# Editing a nanobody against ParE

The target is the plasmid stabilization system protein ParE from Verrucomicrobiaceae.

Target sequence: MVYHRLVQADLDQAWHYYEDASAGLGDQFFAEFLEMIAAIQRHPQRWGFASRGRRLAQFKRFPYKKMLYRVEAERIKVLVVKHQKRRPSYGDGRY

Starting nanobody, numbered sequentially along the chain: DVQLQASGGGSVQAGGSLRLSCVASQNIERIDIMGWYRQVPGSQRERVALIFGDRAYYAGSVEGRFTISRDNAKNSIYLQMNNLKPEDSAVYYCRADSDGVYWGQGTQVTVSS

The predicted pose of the binder on its target:
Amino acid sequence: MVYHRLVQADLDQAWHYYEDASAGLGDQFFAEFLEMIAAIQRHPQRWGFASRGRRLAQFKRFPYKKMLYRVEAERIKVLVVKHQKRRPSYGDGRY
Amino acid sequence: DVQLQASGGGSVQAGGSLRLSCVASQNIERIDIMGWYRQVPGSQRERVALIFGDRAYYAGSVEGRFTISRDNAKNSIYLQMNNLKPEDSAVYYCRADSDGVYWGQGTQVTVSS
Repeated sequence: MVYHRLVQADLDQAWHYYEDASAGLGDQFFAEFLEMIAAIQRHPQRWGFASRGRRLAQFKRFPYKKMLYRVEAERIKVLVVKHQKRRPSYGDGRY
Repeated sequence: DVQLQASGGGSVQAGGSLRLSCVASQNIERIDIMGWYRQVPGSQRERVALIFGDRAYYAGSVEGRFTISRDNAKNSIYLQMNNLKPEDSAVYYCRADSDGVYWGQGTQVTVSS
């Protein structure tokens, strides 16, 4: 599992957003992110395609957040973690 | 394949401090997520602290008391645990996310009142 260099910033933004809403909520968001990563590692094709070979995973407990990832020959790459109201093209330049 | 060696556990009284170390078998500069989990018997492993790049994330129960750090030159991460409470007693595991998820063997931390 590898992560695009801007995914750290995506997660930081989400963490602060949820911590500003309620203390501890950012931690719960990050816990679900890690659960989704484990699910993708077990079943890389668990979520369907969005575009350009990228798959779109929607957070369950934090449904305003979505993750884009790509299954590559020898690895799985996380490209974007975004709010669902971001433009669909947000992070399209990430490869 | 990443091999992780955790150390630094032990017994302390409440209010005491311990420092855990985890040494990786490869250059950790290319490992995006590393951190510490803990487990008491009969429970799931819970996240204590993670480093993603240059940013640390803590469980609420340890924030302000524990500090995770990373030393790329020594291929190590550390967990400085201050003001320890009996509730912190657990086996502590280091974790690395690379081409898979890798775990260390664990180190016991016991905090007596």

All structures and binding outcomes here are computed predictions, not measurements.

## Variant 1: F52K, Y57H, Y58K, R95Y

With F52K, Y57H, Y58K and R95Y applied, binding is predicted to weaken relative to the starting design, our reference until something betters it. CDR2 trades three aromatics for more polar side chains, and CDR3 loses an arginine. Neither design can be placed reliably on ParE, so contacts cannot explain the difference.

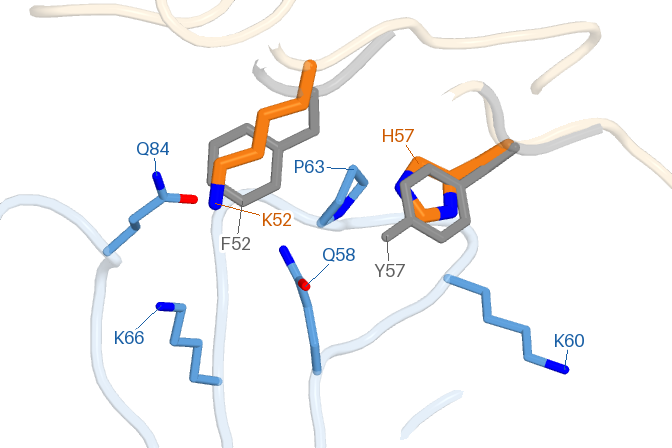
F52K and Y57H near target Q58, K60 and P63, with the old binder laid onto the new pose (old side chains gray, new ones orange, target residues blue). The close-ups each come from a single predicted structure, whose polar contacts are dashed; the text counts only contacts that most of the models share.

## Variant 2: G53F, R55G, Y57W

The G53F, R55G, Y57W variant has lower predicted affinity than the reference. It adds aromatic bulk to CDR2 and relocates a glycine, which could change the loop's preferred shape, but the binding mode remains uncertain.

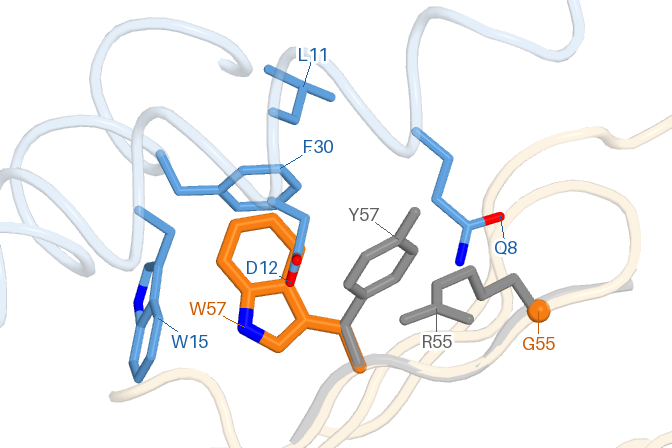
Y57W and R55G near target Q8, D12 and W15, with the old binder laid onto the new pose.

## Variant 3: L50I, F52H, R55S, V101S

Together, L50I, F52H, R55S and V101S are modelled as an affinity-reducing change. Binder positions 52 in CDR2 and 101 in CDR3 become more polar, and 55 loses its charge. Without a dependable complex, the cause stays open.

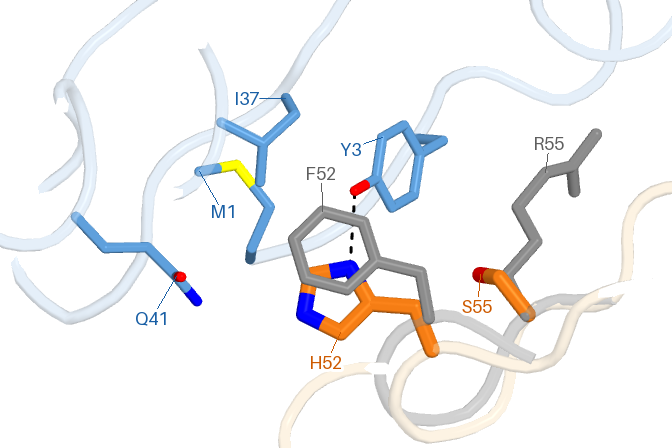
F52H and R55S near target M1, Y3, I37 and Q41, with the old binder laid onto the new pose.

## Variant 4: Y57I

When Y57I is applied alone, binding is expected to weaken. Isoleucine keeps this CDR2 position hydrophobic but has neither ring nor hydroxyl. One or both may matter, though there are no trustworthy contacts to check that against.

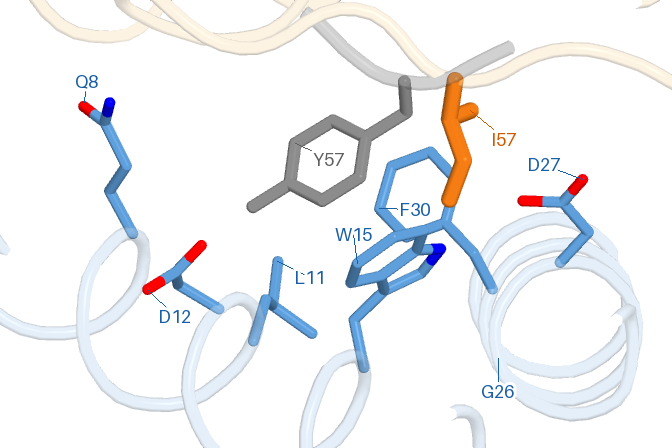
Y57I among target D12, W15, D27 and F30.

## Variant 5: D32W, R55K, S98A

Predicted affinity is higher with D32W, R55K and S98A, and this variant becomes the reference. The nanobody now takes a defined position on a largely helical surface. In CDR1, W32 lies against target Y3, V7, Q8 and L11. In CDR2, K55 meets target Q8 and D12, while A98 in CDR3 makes a main-chain hydrogen bond with the backbone of target M1.

An indole plausibly suits that mostly nonpolar patch better than a carboxylate, which is costly to bury, but the three edits share the credit.

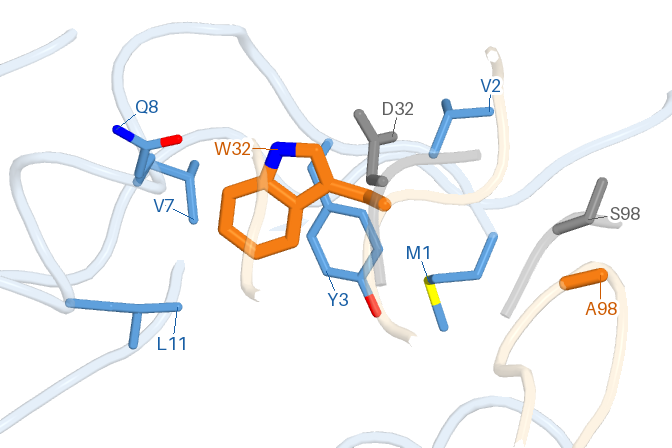
D32W and S98A with target M1, Y3, V7, Q8 and L11.

## Variant 6: W32T, I33Q, D54N

W32T, I33Q and D54N are predicted to reduce affinity sharply. In the reference, binder W32 covers the patch around target Y3, binder I33 touches target Y3 and L34, and binder D54 hydrogen-bonds to target Q8. The variant has no reliable placement, perhaps because threonine and glutamine strip CDR1 of nonpolar surface.

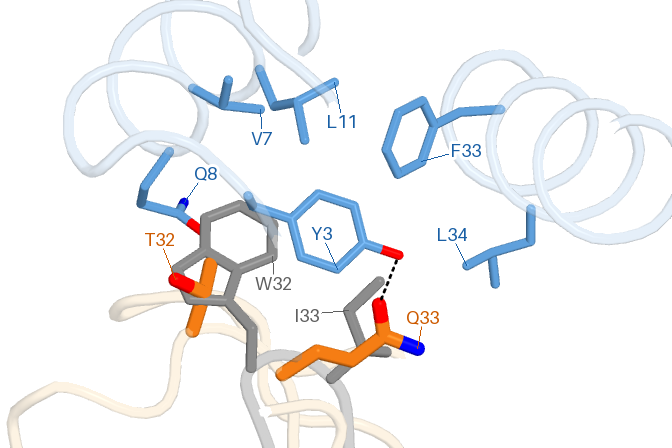
W32T and I33Q beside target Y3, L11 and L34.

## Variant 7: I33M, K55H, Y57H, A98P

With I33M, K55H, Y57H and A98P, binding is expected to weaken greatly, and the complex becomes ill-defined. All four positions contact ParE in the reference. Binder Y57 hydrogen-bonds to target D12 while resting on target W15 and F30, a span histidine may be too short to cover. Proline also constrains the backbone at binder position 98, which bonded to target M1.

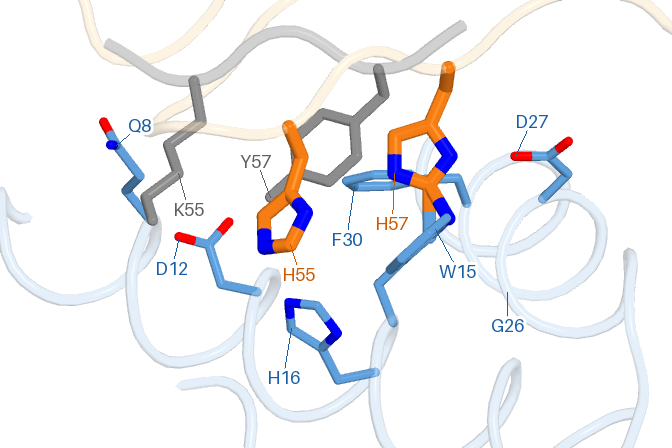
Y57H and K55H near target Q8, D12, W15 and F30.

## Variant 8: F52V, Y57W, D99L

The F52V, Y57W, D99L variant has far lower predicted affinity and no settled orientation. Valine shortens a side chain that reached target L11, F30 and L34. Tryptophan keeps binder position 57 aromatic but is bulkier and lacks the hydroxyl. Binder D99 only grazed target M1 and Q41, so the CDR2 edits seem the likelier causes.

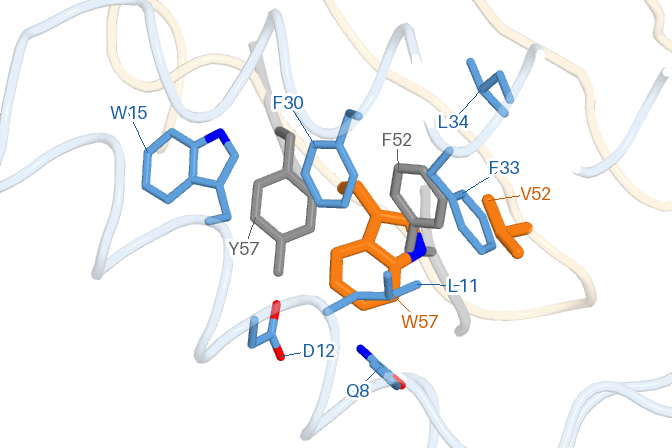
Y57W and F52V with target L11, D12, W15, F30 and L34.

## Variant 9: F52L

F52L is predicted to be a strongly affinity-enhancing change, and it is carried forward. The phenylalanine touched target L11, F30 and L34, whereas leucine keeps only F30. Nearby, binder L50 gains contact with target L34, and binder D54 loses its hydrogen bond to target Q8.

Those contacts hardly account for so large a gain. One reading is that a smaller, still hydrophobic side chain lets CDR2 sit more comfortably against the helix.

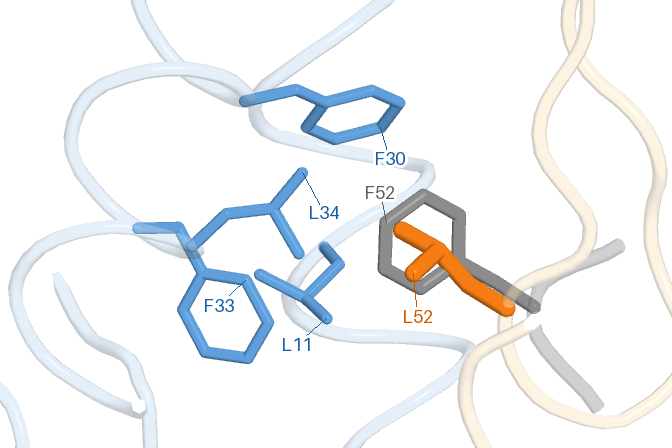
F52L facing target L11, F30, F33 and L34.

## Variant 10: Y57D

When Y57D is applied, modelled binding weakens severely, and the nanobody's position becomes uncertain. Aspartate removes the ring that lay on target W15 and F30 and would put a negative charge near target D12, the tyrosine's hydrogen-bond partner. Lost packing and repulsion could both contribute, and the loss belongs to this position alone.

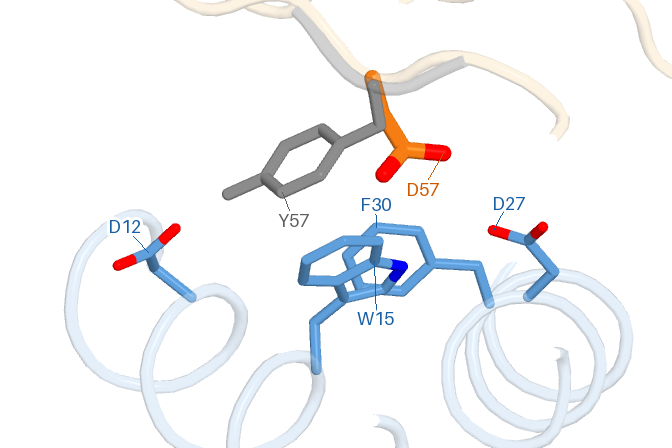
Y57D laid onto the earlier pose, near target D12, W15, D27 and F30.

## Variant 11: L52I, A98L, V101A

Computed affinity is lower with L52I, A98L and V101A. The complex stays well defined: binder I52 touches target L11 as well as F30, and binder L98 keeps the backbone hydrogen bond that A98 makes to target Q41 in the reference. Alanine at binder position 101 gives up faint contacts with target A38 and Q41.

Elsewhere, binder W32 and D54 regain target V7 and Q8 respectively, while binder I33 and L50 lose target Y3 and L34. The lost packing may outweigh the gains.

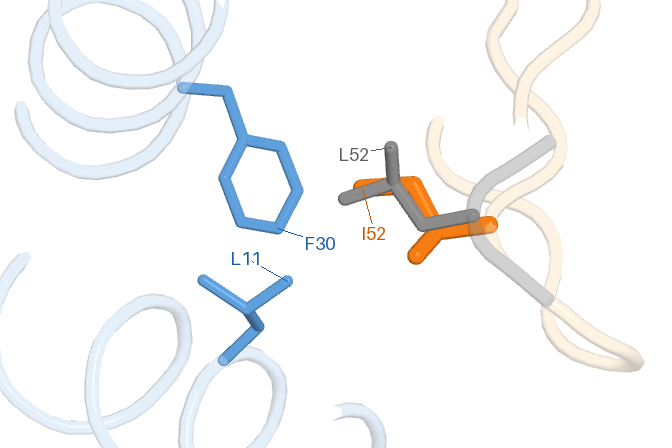
L52I against target L11 and F30.

## Variant 12: G53R, Y57L, D99L

G53R, Y57L and D99L amount to a large predicted reduction in affinity, leaving no credible docking. Binder G53 and D99 only brushed target Q8 and Q41 respectively, although an arginine at 53 could crowd the interface. Leucine at 57 cannot supply tyrosine's hydrogen bond to target D12, which fits that position's earlier sensitivity.

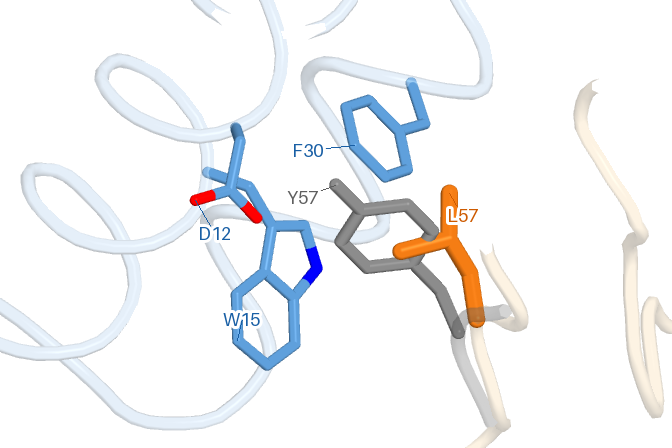
Y57L laid onto the earlier pose, beside target D12, W15 and F30.

## Variant 13: I33L, L50G, L52E, V101L

With I33L, L50G, L52E and V101L applied, binding is predicted to weaken greatly, and no clear arrangement emerges. Glycine deletes the side chain covering target F30 and L34, and glutamate would bring a charge against target F30. Both look unsuited to a hydrophobic surface, though reshaping binder I33 beside target Y3 and L34 may also cost something.

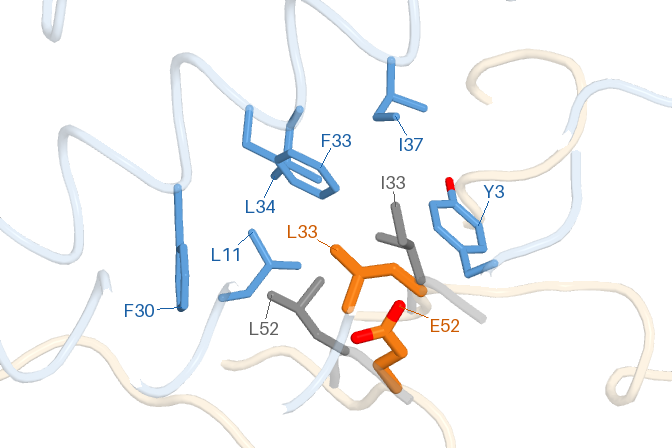
L52E and I33L laid onto the earlier pose, near target Y3, L11, F30 and L34.

## Variant 14: E29S

The E29S variant has about the same predicted affinity as the reference, which stays in place. Neither glutamate nor serine at this CDR1 position makes lasting contact with ParE, so the charge appears to matter little.

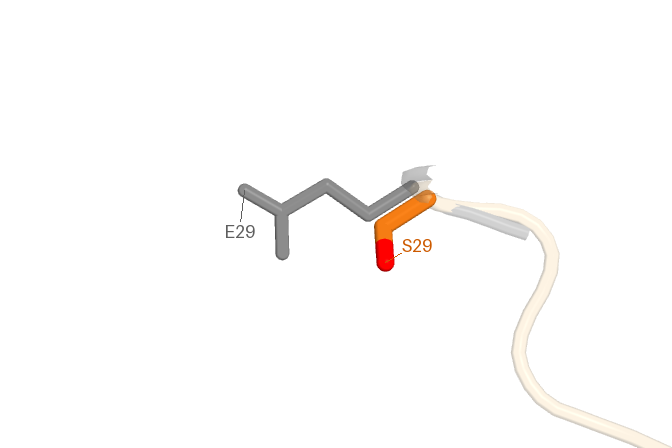
E29S, with no target residue close enough to be drawn.

## Variant 15: R30S, W32T, K55R

R30S, W32T and K55R are modelled as strongly affinity-reducing, and the binding geometry becomes doubtful. Binder R30 had no persistent contact, and arginine at 55 keeps the charge with which lysine formed a salt bridge to target D12. Suspicion therefore falls on removing the indole from target Y3, Q8 and L11, although that edit is not isolated.

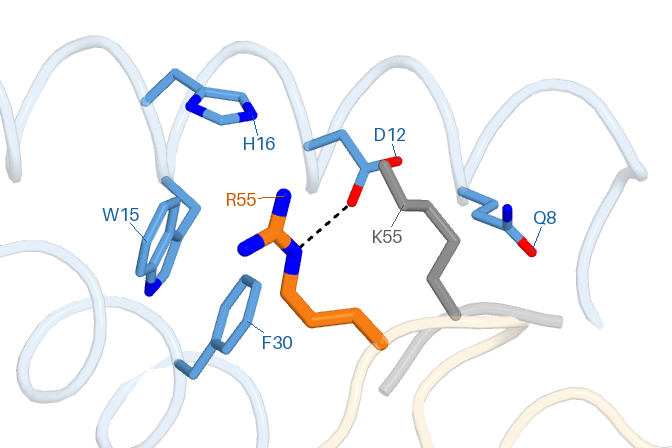
K55R near target Q8, D12 and W15.

## Variant 16: W32V, R95V, A98F, D99N

When W32V, R95V, A98F and D99N are applied, binding is expected to weaken markedly, with no dependable fit. Valine is hydrophobic but probably too small to span target Y3, Q8 and L11. CDR3 changes too, at its backbone bond to target Q41 and its light contacts with target L34 and Q41, so the blame cannot be assigned.

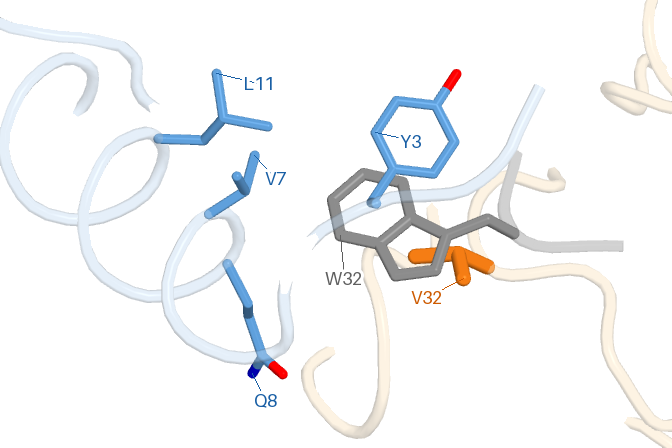
W32V beside target Y3, V7, Q8 and L11.

## Variant 17: E29S, K55A, Y58L, D99N

The E29S, K55A, Y58L, D99N variant has higher predicted affinity, and all four edits enter the reference. Binder A55 still touches target Q8 but gives up the salt bridge to target D12. Binder L58 and N99 skim target D27 and Q41 respectively, as their predecessors did, and S29 stays off the interface. In the binder framework, R47 loses its packing and salt bridge with target D27 and picks up target L34.

Those salt bridges are apparently dispensable, but the contacts do not explain the gain. E29S was neutral alone, which points to the other edits or their combination.

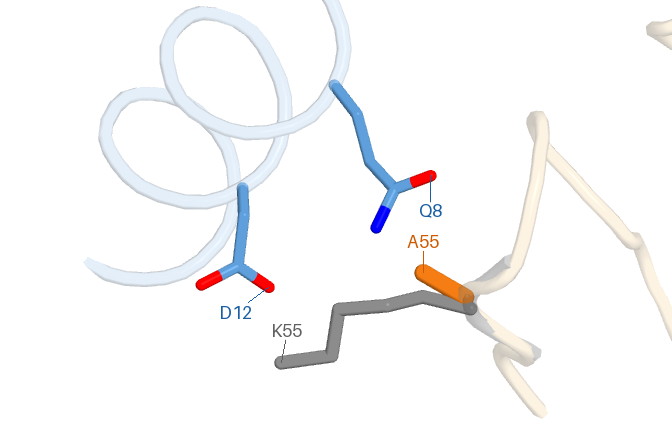
K55A next to target Q8 and D12.

## Variant 18: L50P, L52A, D54Q, R95G

L50P, L52A, D54Q and R95G are predicted to cut affinity heavily. In the reference, binder L50 and L52 together cover target L11, F30 and L34, and binder D54 makes a backbone hydrogen bond to target Q8. The variant cannot be positioned with confidence. Losing both leucines probably hollows out the interface, and proline and glycine may disturb the fold.

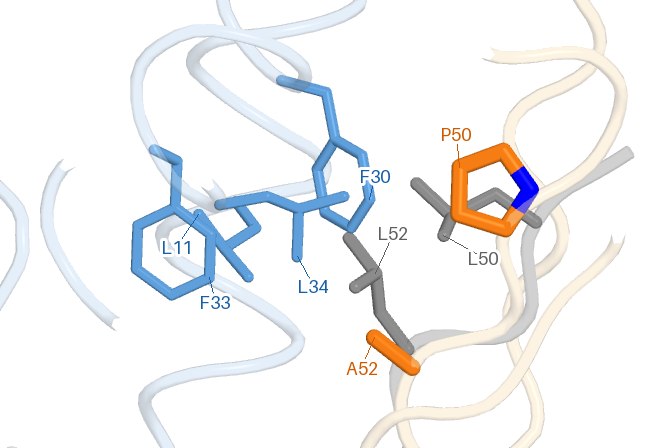
L52A and L50P with target L11, F30, F33 and L34.

## Variant 19: I33T, L52Y, G100K

With I33T, L52Y and G100K, modelled binding is much weaker and the complex is unresolved. Threonine adds polarity against target Y3 and L34, and lysine adds bulk where glycine just reached target Q41. Tyrosine restores a ring opposite target L11 and F30, where leucine already outperformed phenylalanine. Any of these could contribute.

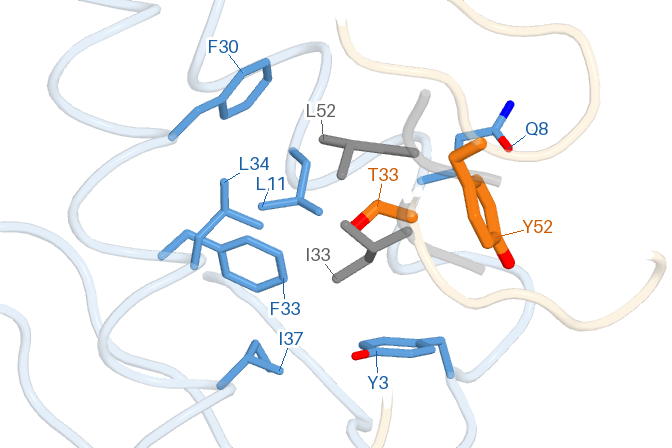
L52Y and I33T laid onto the earlier pose, near target Y3, L11, F30 and L34.

## What ParE wants from a binder

The best design is variant 17, predicted to bind far better than the start and through a confidently modelled interface. It differs from the start by E29S, D32W, F52L, R55A, Y58L, S98A and D99N.

Final sequence: DVQLQASGGGSVQAGGSLRLSCVASQNISRIWIMGWYRQVPGSQRERVALILGDAAYLAGSVEGRFTISRDNAKNSIYLQMNNLKPEDSAVYYCRADANGVYWGQGTQVTVSS

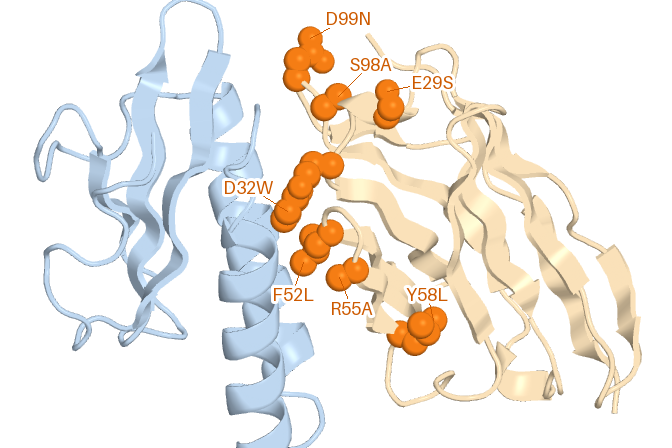
The final complex, with the target pale blue, the binder pale orange and side chains that differ from the start as orange spheres.

The predictions favor a hydrophobic face built from CDR1 and CDR2. Binder W32 covers target Y3, Q8 and L11, binder I33 meets target Y3 and L34, and binder L50 and L52 share target F30. Single edits give the firmest evidence: leucine over phenylalanine at 52, and tyrosine over isoleucine or aspartate at 57, where it combines packing on target W15 and F30 with a hydrogen bond to target D12. Support for positions 32, 33 and 50 comes from contacts and combined edits.

Around this core, binder D54 and A98 make backbone hydrogen bonds to target Q8 and Q41, and binder R47 bonds to the backbone of target D27. Alanine is enough at binder position 55 in the final context, and position 29 takes glutamate or serine.

The predictions argue against replacing binder Y57, shrinking W32, returning a ring to 52, or putting polar or very small residues at 33, 50 and 52. They also suggest that a salt bridge at the edge need not be preserved, provided the nonpolar core fits well.